Substitutions in an antibody against a DUF3221 domain protein

The surface this antibody covers is a set of strands and adjoining loops on a DUF3221 domain-containing protein from Bacillaceae, where glutamates and lysines lie among hydrophobic and aromatic side chains. All structures and binding effects described here are predicted by computation, and none has been measured.

Target sequence: MKKYLIFSFILFFLLPTGCSVKGEYDIKGTVMEVESSSILVEDEKLGLIWLSLPDGTDGRDFEKGQSVTVWTDGKVRESYPLQGTALNIEIIK

Starting antibody Fv: VH: QVQLQQSGPRLVRPSQTLSLTCAISGDSNSSSAALESWIRQSPSRGLEWLGRTVSFSSENNKYAVSVESRITVNPDTSRNQFTLQLNSVTPEDTALYYCARVLFGSRDPTPQEYWGQGTLVTVSS VL: QSALTQPASVSGSPGQSITISCTGTSSDVGGYLRVHWYQQHPDKAPKVLLYEANERASGVSSRFSGSKSGNTASLTISGLQAEDQADYHCQSYLGNNKYVFGGGTKLTVL

Predicted starting complex, target first:
Amino acid sequence: MKKYLIFSFILFFLLPTGCSVKGEYDIKGTVMEVESSSILVEDEKLGLIWLSLPDGTDGRDFEKGQSVTVWTDGKVRESYPLQGTALNIEIIK
Amino acid sequence: QVQLQQSGPRLVRPSQTLSLTCAISGDSNSSSAALESWIRQSPSRGLEWLGRTVSFSSENNKYAVSVESRITVNPDTSRNQFTLQLNSVTPEDTALYYCARVLFGSRDPTPQEYWGQGTLVTVSS
Amino acid sequence: QSALTQPASVSGSPGQSITISCTGTSSDVGGYLRVHWYQQHPDKAPKVLLYEANERASGVSSRFSGSKSGNTASLTISGLQAEDQADYHCQSYLGNNKYVFGGGTKLTVL
Repeated sequence: MKKYLIFSFILFFLLPTGCSVKGEYDIKGTVMEVESSSILVEDEKLGLIWLSLPDGTDGRDFEKGQSVTVWTDGKVRESYPLQGTALNIEIIK
Repeated sequence: QVQLQQSGPRLVRPSQTLSLTCAISGDSNSSSAALESWIRQSPSRGLEWLGRTVSFSSENNKYAVSVESRITVNPDTSRNQFTLQLNSVTPEDTALYYCARVLFGSRDPTPQEYWGQGTLVTVSS
Repeated sequence: QSALTQPASVSGSPGQSITISCTGTSSDVGGYLRVHWYQQHPDKAPKVLLYEANERASGVSSRFSGSKSGNTASLTISGLQAEDQADYHCQSYLGNNKYVFGGGTKLTVL
């Protein structure tokens, strides 16, 4: 049985209507595996999570061992690994 | 039929380095995301997670605080092996050492976990 | 990094249900879903039974189930059988991609 876990983020502050708004990230972790439409990240808090990538982003442009910050839609499917959706990803290096 | 076969010395003197090897054979699913881990077991402390690597990468290793100043886990992709080095051992490092590997299939919610046979290492003079 | 607390031993008769507890803190068991349960028969390596508190590993009987409430995870074995006699270990994520095991529980089937 799969469960949905909704993270309560710091969304008490309304995001500006502009594009490129950078709120606090939801996930910070290491890329452990890459696929064309998803990456596996090990987040310090969540542990292992598969993240579906936004349209136009190819997971093969990422590499195992890279550090990333990820903004998500706040929904996490309970599985092992966890599953979620990335809205934006930045490589920290 | 994935197998993890351990090798290494069973007796190590205090202050020396304990070095164990875990060789992976069998299964064709080797391209999955994985964790390569070392765990030890003793009567006094039970199971202790020691550390791990990520998909045979050496860059993002994590280690238990109790050993982090003395431990290194080294992956070797070309030989499909990973090693444990534990420096400056004492009799308190006497334990049954296990290697383990967890394979995560692509978006598959059913991971596969494999353990080596165990190596009892005695540290004494 | 303290071991998670498990009862040292539990016992039950064939056909009964038993529960093994694993208690940690809000920083481990209480803070994440990543509590795994392992079965270990004598002279054998541990074998994973459950991951993420309640997800059965491949090939594990539905007689094994798990739950978590607050800082305590529980493994329940229903329809107890003689071959269930073994040691049982819990493991929890600690944050910072590190893990800790519980002290272990010896299950005796009477």

Numbering runs sequentially along each chain, and antibody residues are marked heavy or light. At the start, CDR-H3 and several light-chain residues surround target Tyr80, the first two heavy CDRs cover target Met32, and CDR-L1 and CDR-L3 meet the target loop from Glu44 to Gly47. Each variant is made from, and compared with, the incumbent, meaning the best design so far.

Will heavy Arg52 to Leu let the binder engage the target more strongly? No, it is predicted to engage far less strongly. The arginine, in CDR-H2, forms a salt bridge with target Glu42. Leucine is shorter and uncharged, so losing that pairing is the likely cause, although the modelled pose is too uncertain to show what leucine does instead. The starting design remains the incumbent.

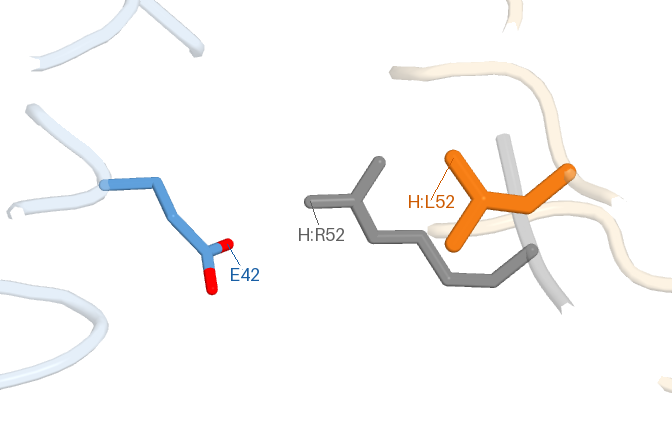
Heavy Arg52 to Leu beside target Glu42, with the old side chain in gray, the new one in orange and the target in blue. Here and below, any dashes link polar atoms that lie close in one sampled model; the text follows the consensus of the predictions, so the two can differ.

Does the light Gly95 to Asp variant gain or lose affinity? It gains predicted affinity and becomes the incumbent. In CDR-L3, glycine only grazes target Glu44, while aspartate grazes both Glu44 and Lys45. Light Tyr32 shifts from target Lys45 to Leu46 and Leu82, and light Tyr93 and Asn96 lose hydrogen bonds to the target Glu44 backbone. A negative charge near the lysine may help, but these mixed changes offer no firm explanation.

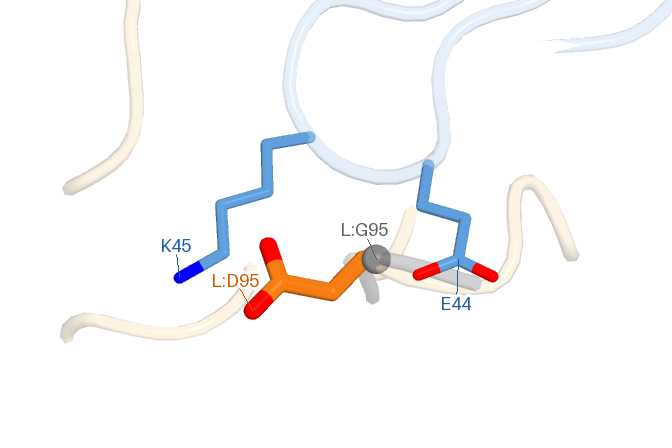
Light Gly95 to Asp, with target Glu44 and Lys45.

Does combining heavy Ser55 to Arg with light Tyr51 to Val do anything to binding? Not really; the pair is predicted to be neutral and is not kept. In CDR-H2, serine brushes target Glu33 and Lys64, whereas arginine finds no lasting partner. In the light framework, valine rests against target Tyr80 as tyrosine does. Heavy Phe56 gains packing against target Met32, Lys64 and Gly65, while contacts with target Thr30, Glu78 and Lys45 are lost, so gains and losses may cancel.

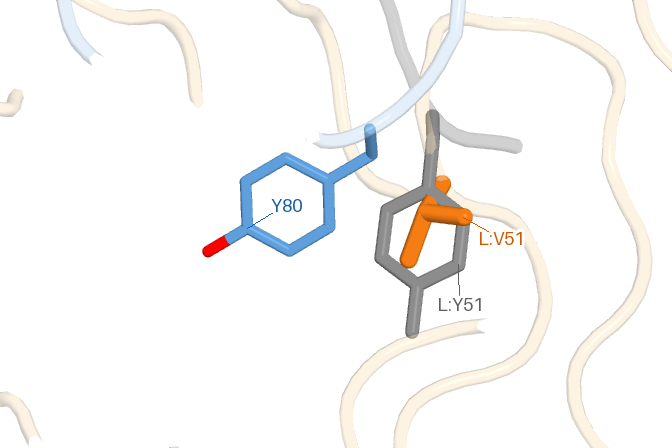
Light Tyr51 to Val, with target Tyr80.

Would the light Tyr93 to Arg variant be preferred over the incumbent? Yes, it is predicted to bind better, and the substitution is carried forward. In the incumbent, this CDR-L3 tyrosine lies against target Gly47. Arginine keeps that contact and adds hydrogen bonds to the backbone of target Glu44, Lys45 and Leu46. Its long side chain ends in several hydrogen-bond donors, which probably suit the loop's carbonyl oxygens. Heavy Ser55 also gains a backbone hydrogen bond to target Lys64.

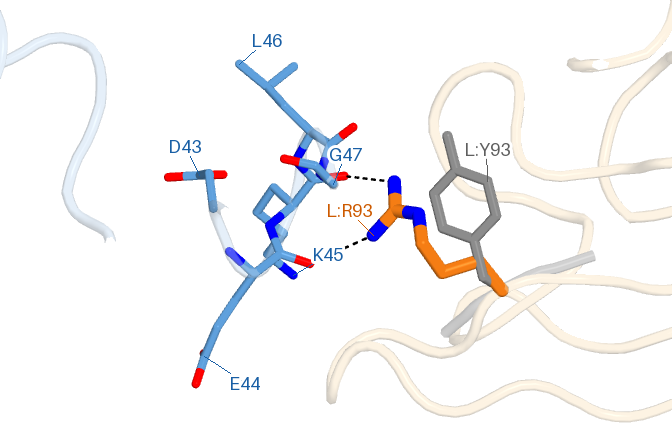
Light Tyr93 to Arg, with target Asp43 through Gly47.

Relative to the incumbent, does light Leu94 to Val lose or gain affinity? Neither, by prediction, so leucine stays. Both side chains merely skim target Glu44 from CDR-L3, which may explain the tolerance. Elsewhere, CDR-H3 picks up contacts with target Ser38 and Gln83, and light Arg34 moves its hydrogen bond from the backbone of target Lys45 to that of Glu44, with no net benefit.

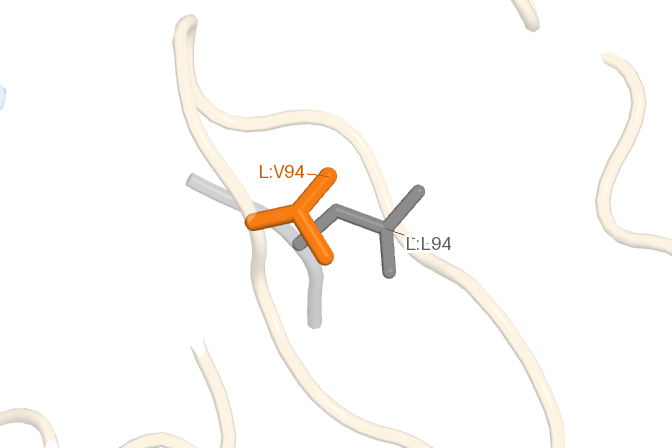
Light Leu94 to Val in close-up.

Will light Asp95 to Pro make the binder hold the target more strongly? No, predicted binding weakens, and aspartate is retained. In the incumbent, which now includes light Arg93, the aspartate forms a salt bridge with target Lys45. Proline only grazes target Glu44, and light Arg34 loses its bond to the target Lys45 backbone. That both glycine and proline fare worse than aspartate suggests the negative charge is useful here.

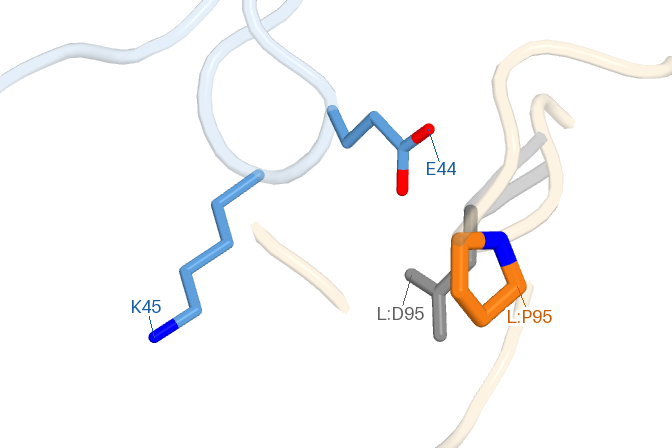
Light Asp95 to Pro, with target Glu44 and Lys45.

Does heavy Gly105 to Pro raise or lower affinity? Neither; computed affinity is essentially unchanged, and the incumbent stands. This CDR-H3 glycine has a glancing contact with target Trp50, and proline makes no consistent contact. The loop appears to accept a more constrained residue without profiting from it.

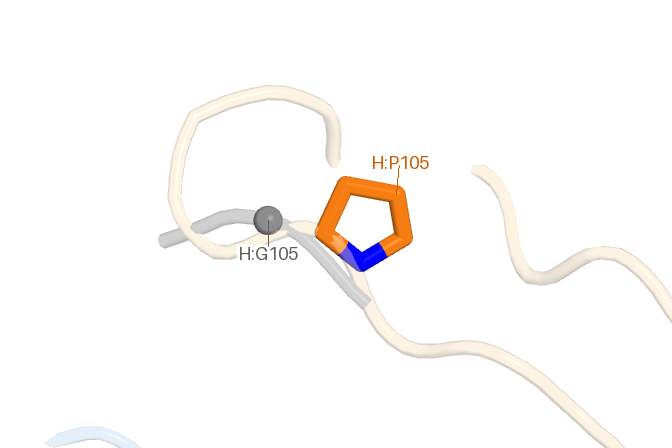
Heavy Gly105 to Pro in close-up.

Do heavy Glu36 to Gln and heavy Thr110 to Pro together affect binding at all? Yes, they strengthen predicted binding, and both are carried forward. Neither position, in CDR-H1 and CDR-H3 respectively, is in steady contact with the target before or after. The backbones of heavy Ser31 and Ala33 gain hydrogen bonds to target Lys64 and Glu33, and heavy Phe56 settles against target Met32. Meanwhile heavy Ala33, Leu35 and Ser55 give up contacts with target Trp50, Leu48 and Lys64, respectively. Removing a negative charge or stiffening CDR-H3 could help indirectly, but neither substitution can be credited alone.

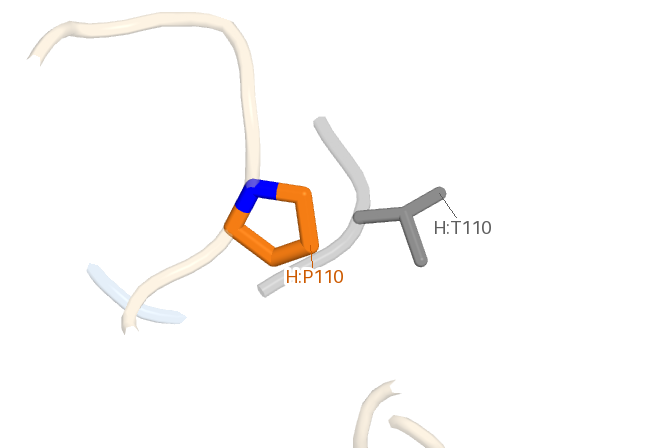
Heavy Thr110 to Pro in close-up.

Would heavy Gly105 to Pro be preferred when made in this new incumbent? No; neither design is predicted to bind better, so glycine stays. Glycine now lightly touches target Glu33 and Glu35, while proline brushes only Glu35. Heavy Ala33 also stops packing against target Glu33, at no evident cost.

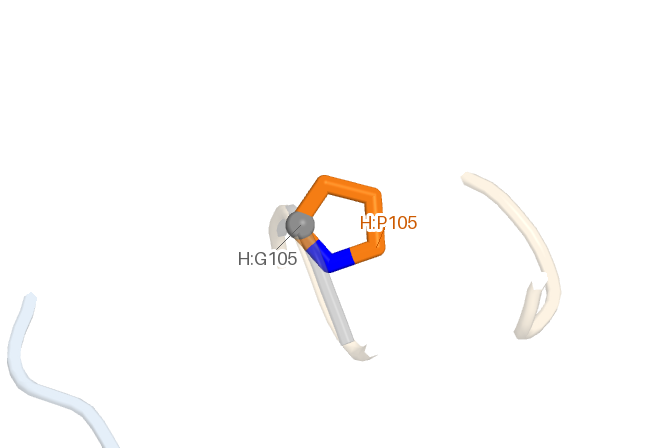
The site of heavy Gly105 to Pro.

Is affinity lost or gained when heavy Gly105 to Pro is paired with light Asn54 to Ser? The prediction shows neither gain nor loss, and the pair is dropped. Proline again keeps only a faint contact with target Glu35. At the light position, in CDR-L2, neither asparagine nor serine reliably reaches the target.

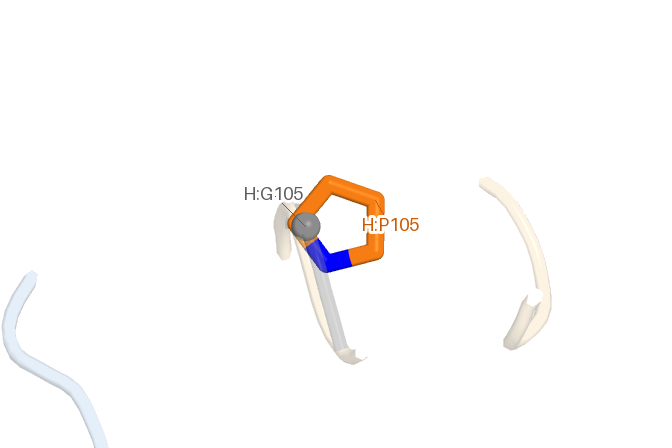
Heavy Gly105 to Pro in the paired variant.

Will light Asn54 to Ser alone let the binder engage more strongly? No, it is expected to engage about as strongly, and asparagine stays. One small polar side chain replaces another, neither with a stable target partner, consistent with the result for the pair.

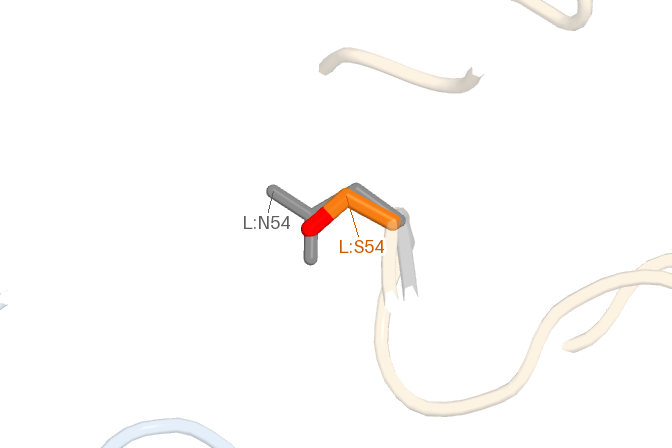
Light Asn54 to Ser in close-up.

Does the heavy Val102 to Tyr variant gain or lose affinity? It loses predicted affinity and is set aside. Valine in CDR-H3 has no regular target contact, whereas tyrosine reaches target Tyr80. Light Glu55 and Arg93 also gain hydrogen bonds to the backbone of target Tyr80 and Glu44, but heavy Ala33 loses its backbone bond to target Glu33. The bulky ring may disturb how neighboring loops sit, outweighing the added contacts.

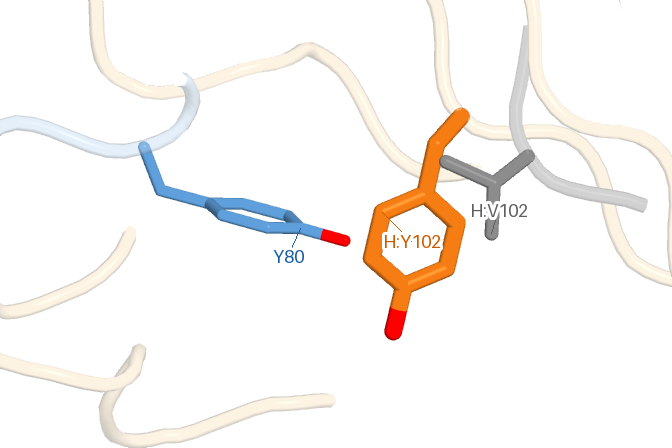
Heavy Val102 to Tyr, with target Tyr80.

Does heavy Gln112 to Arg do anything to binding? Not really; it is modelled as neutral and is not adopted. Neither side chain holds on to the target from this CDR-H3 position, so the added charge seems to go unused. Light Tyr32 and Arg93 lose packing against target Val76 and Leu46, respectively, without a clear penalty.

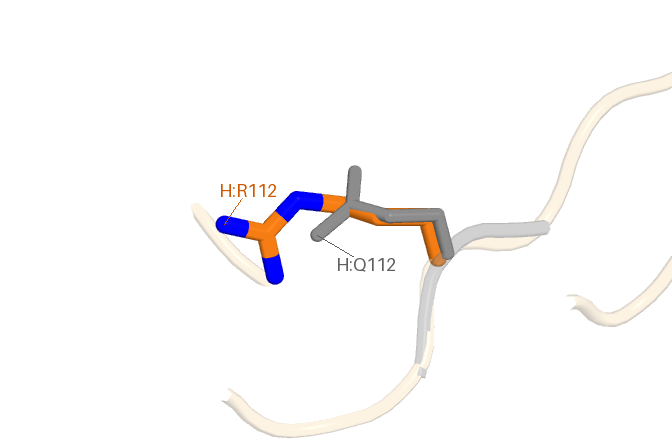
Heavy Gln112 to Arg in close-up.

Would a variant with heavy Ser106 to Tyr and light Glu55 to Arg be preferred? No, the incumbent is predicted to bind better and stays. In CDR-H3, serine skims target Glu35 and Trp50, while tyrosine presses against Glu35 and hydrogen-bonds to target Ser37. In CDR-L2, glutamate grazes target Glu78 through Tyr80, while arginine lies against Ser79. Light Asp95 gains a salt bridge with target Lys45, but heavy Arg107 loses its backbone bond to target Glu35 and its hold on target Gln83. Those losses may explain the decline, though either substitution could be responsible.

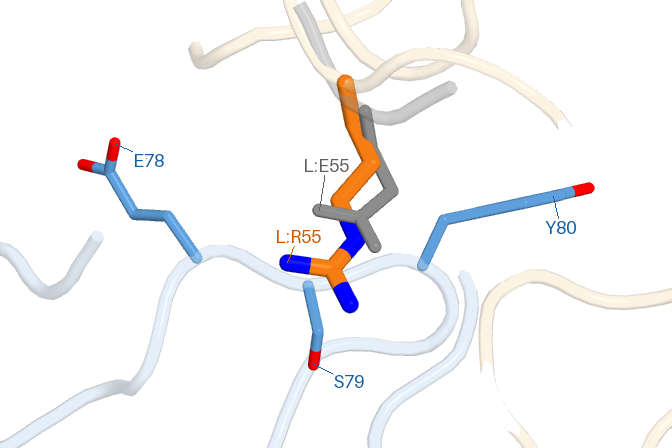
Light Glu55 to Arg, with target Glu78, Ser79 and Tyr80.

Compared with the incumbent, does heavy Gly105 to Asn lose or gain affinity? Neither is predicted, so glycine remains. Asparagine lacks glycine's faint contacts with target Glu33 and Glu35, and heavy Arg107 loses hydrogen bonds to target Glu35 and Ser52 along with packing against Gln83. The neutral outcome cautions against blaming the previous decline on that arginine's contacts alone.

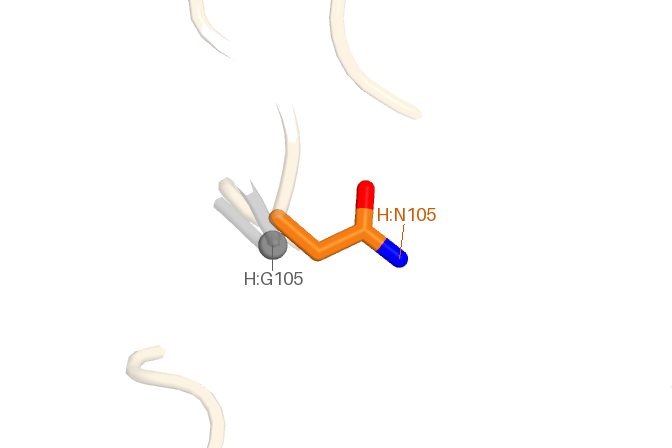
Heavy Gly105 to Asn in close-up.

Will heavy Asn60 to His let the binder engage the target more strongly? No, modelled binding is about as strong, and the incumbent stands. The CDR-H2 asparagine hydrogen-bonds to target Thr30, whereas histidine packs against it, apparently an even trade.

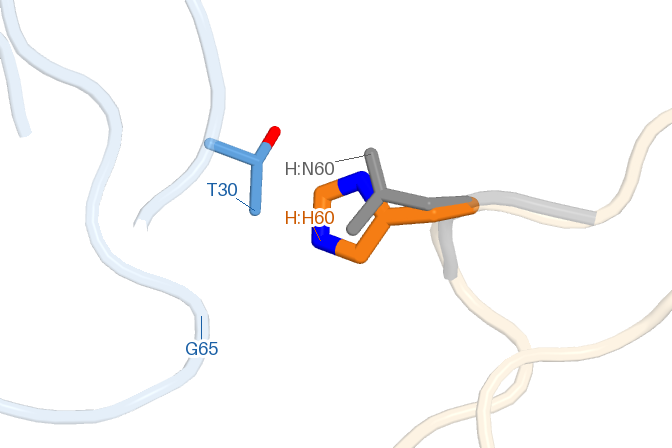
Heavy Asn60 to His, with target Thr30 and Gly65.

The best design overall carries light Gly95 to Asp, light Tyr93 to Arg, heavy Glu36 to Gln and heavy Thr110 to Pro. It is predicted to bind far better than the start, and its interface is modelled with confidence.

Final antibody Fv: VH: QVQLQQSGPRLVRPSQTLSLTCAISGDSNSSSAALQSWIRQSPSRGLEWLGRTVSFSSENNKYAVSVESRITVNPDTSRNQFTLQLNSVTPEDTALYYCARVLFGSRDPPPQEYWGQGTLVTVSS VL: QSALTQPASVSGSPGQSITISCTGTSSDVGGYLRVHWYQQHPDKAPKVLLYEANERASGVSSRFSGSKSGNTASLTISGLQAEDQADYHCQSRLDNNKYVFGGGTKLTVL

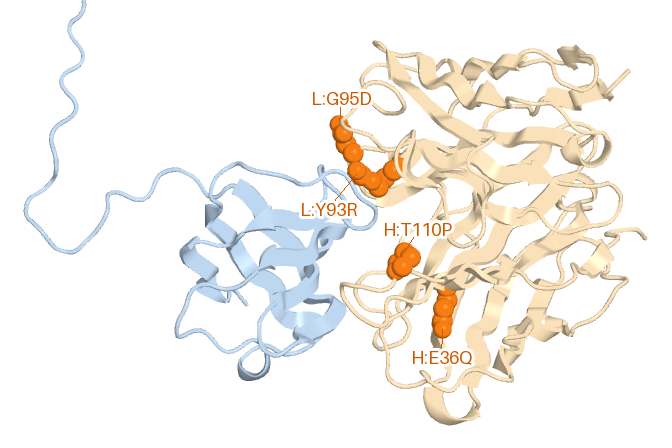
The whole final complex, with the target in pale blue, the binder in pale orange and the side chains that differ from the start as orange spheres.

Against this target, the predictions favor charged side chains with specific partners: arginine at heavy 52 for target Glu42, arginine at light 93 for the backbone of target Lys45 and Leu46, and aspartate at light 95 near target Lys45, although that last salt bridge appears in only some models. They also favor heavy Gln36 and Pro110 as a pair, probably for indirect support.

Aromatic and hydrophobic residues supply much of the remaining modelled interface. Heavy Phe104 lies against target Leu40, Leu48, Tyr80 and Pro81, with heavy Pro111 sharing the last two. Heavy Val54 and Phe56 cover target Met32, and light Tyr32 meets target Val76, Glu78 and Leu82. Heavy Arg107 adds hydrogen bonds to target Glu35, Ser52 and Gln83. None of these antibody positions is varied, so their importance is inferred from structure alone.

The predictions argue most strongly against leucine at heavy 52, and also against proline at light 95, tyrosine at heavy 102, and heavy Tyr106 combined with light Arg55. Substitutions at the fringe of the interface often leave predicted binding unchanged, and a larger side chain can add a contact while making the design worse.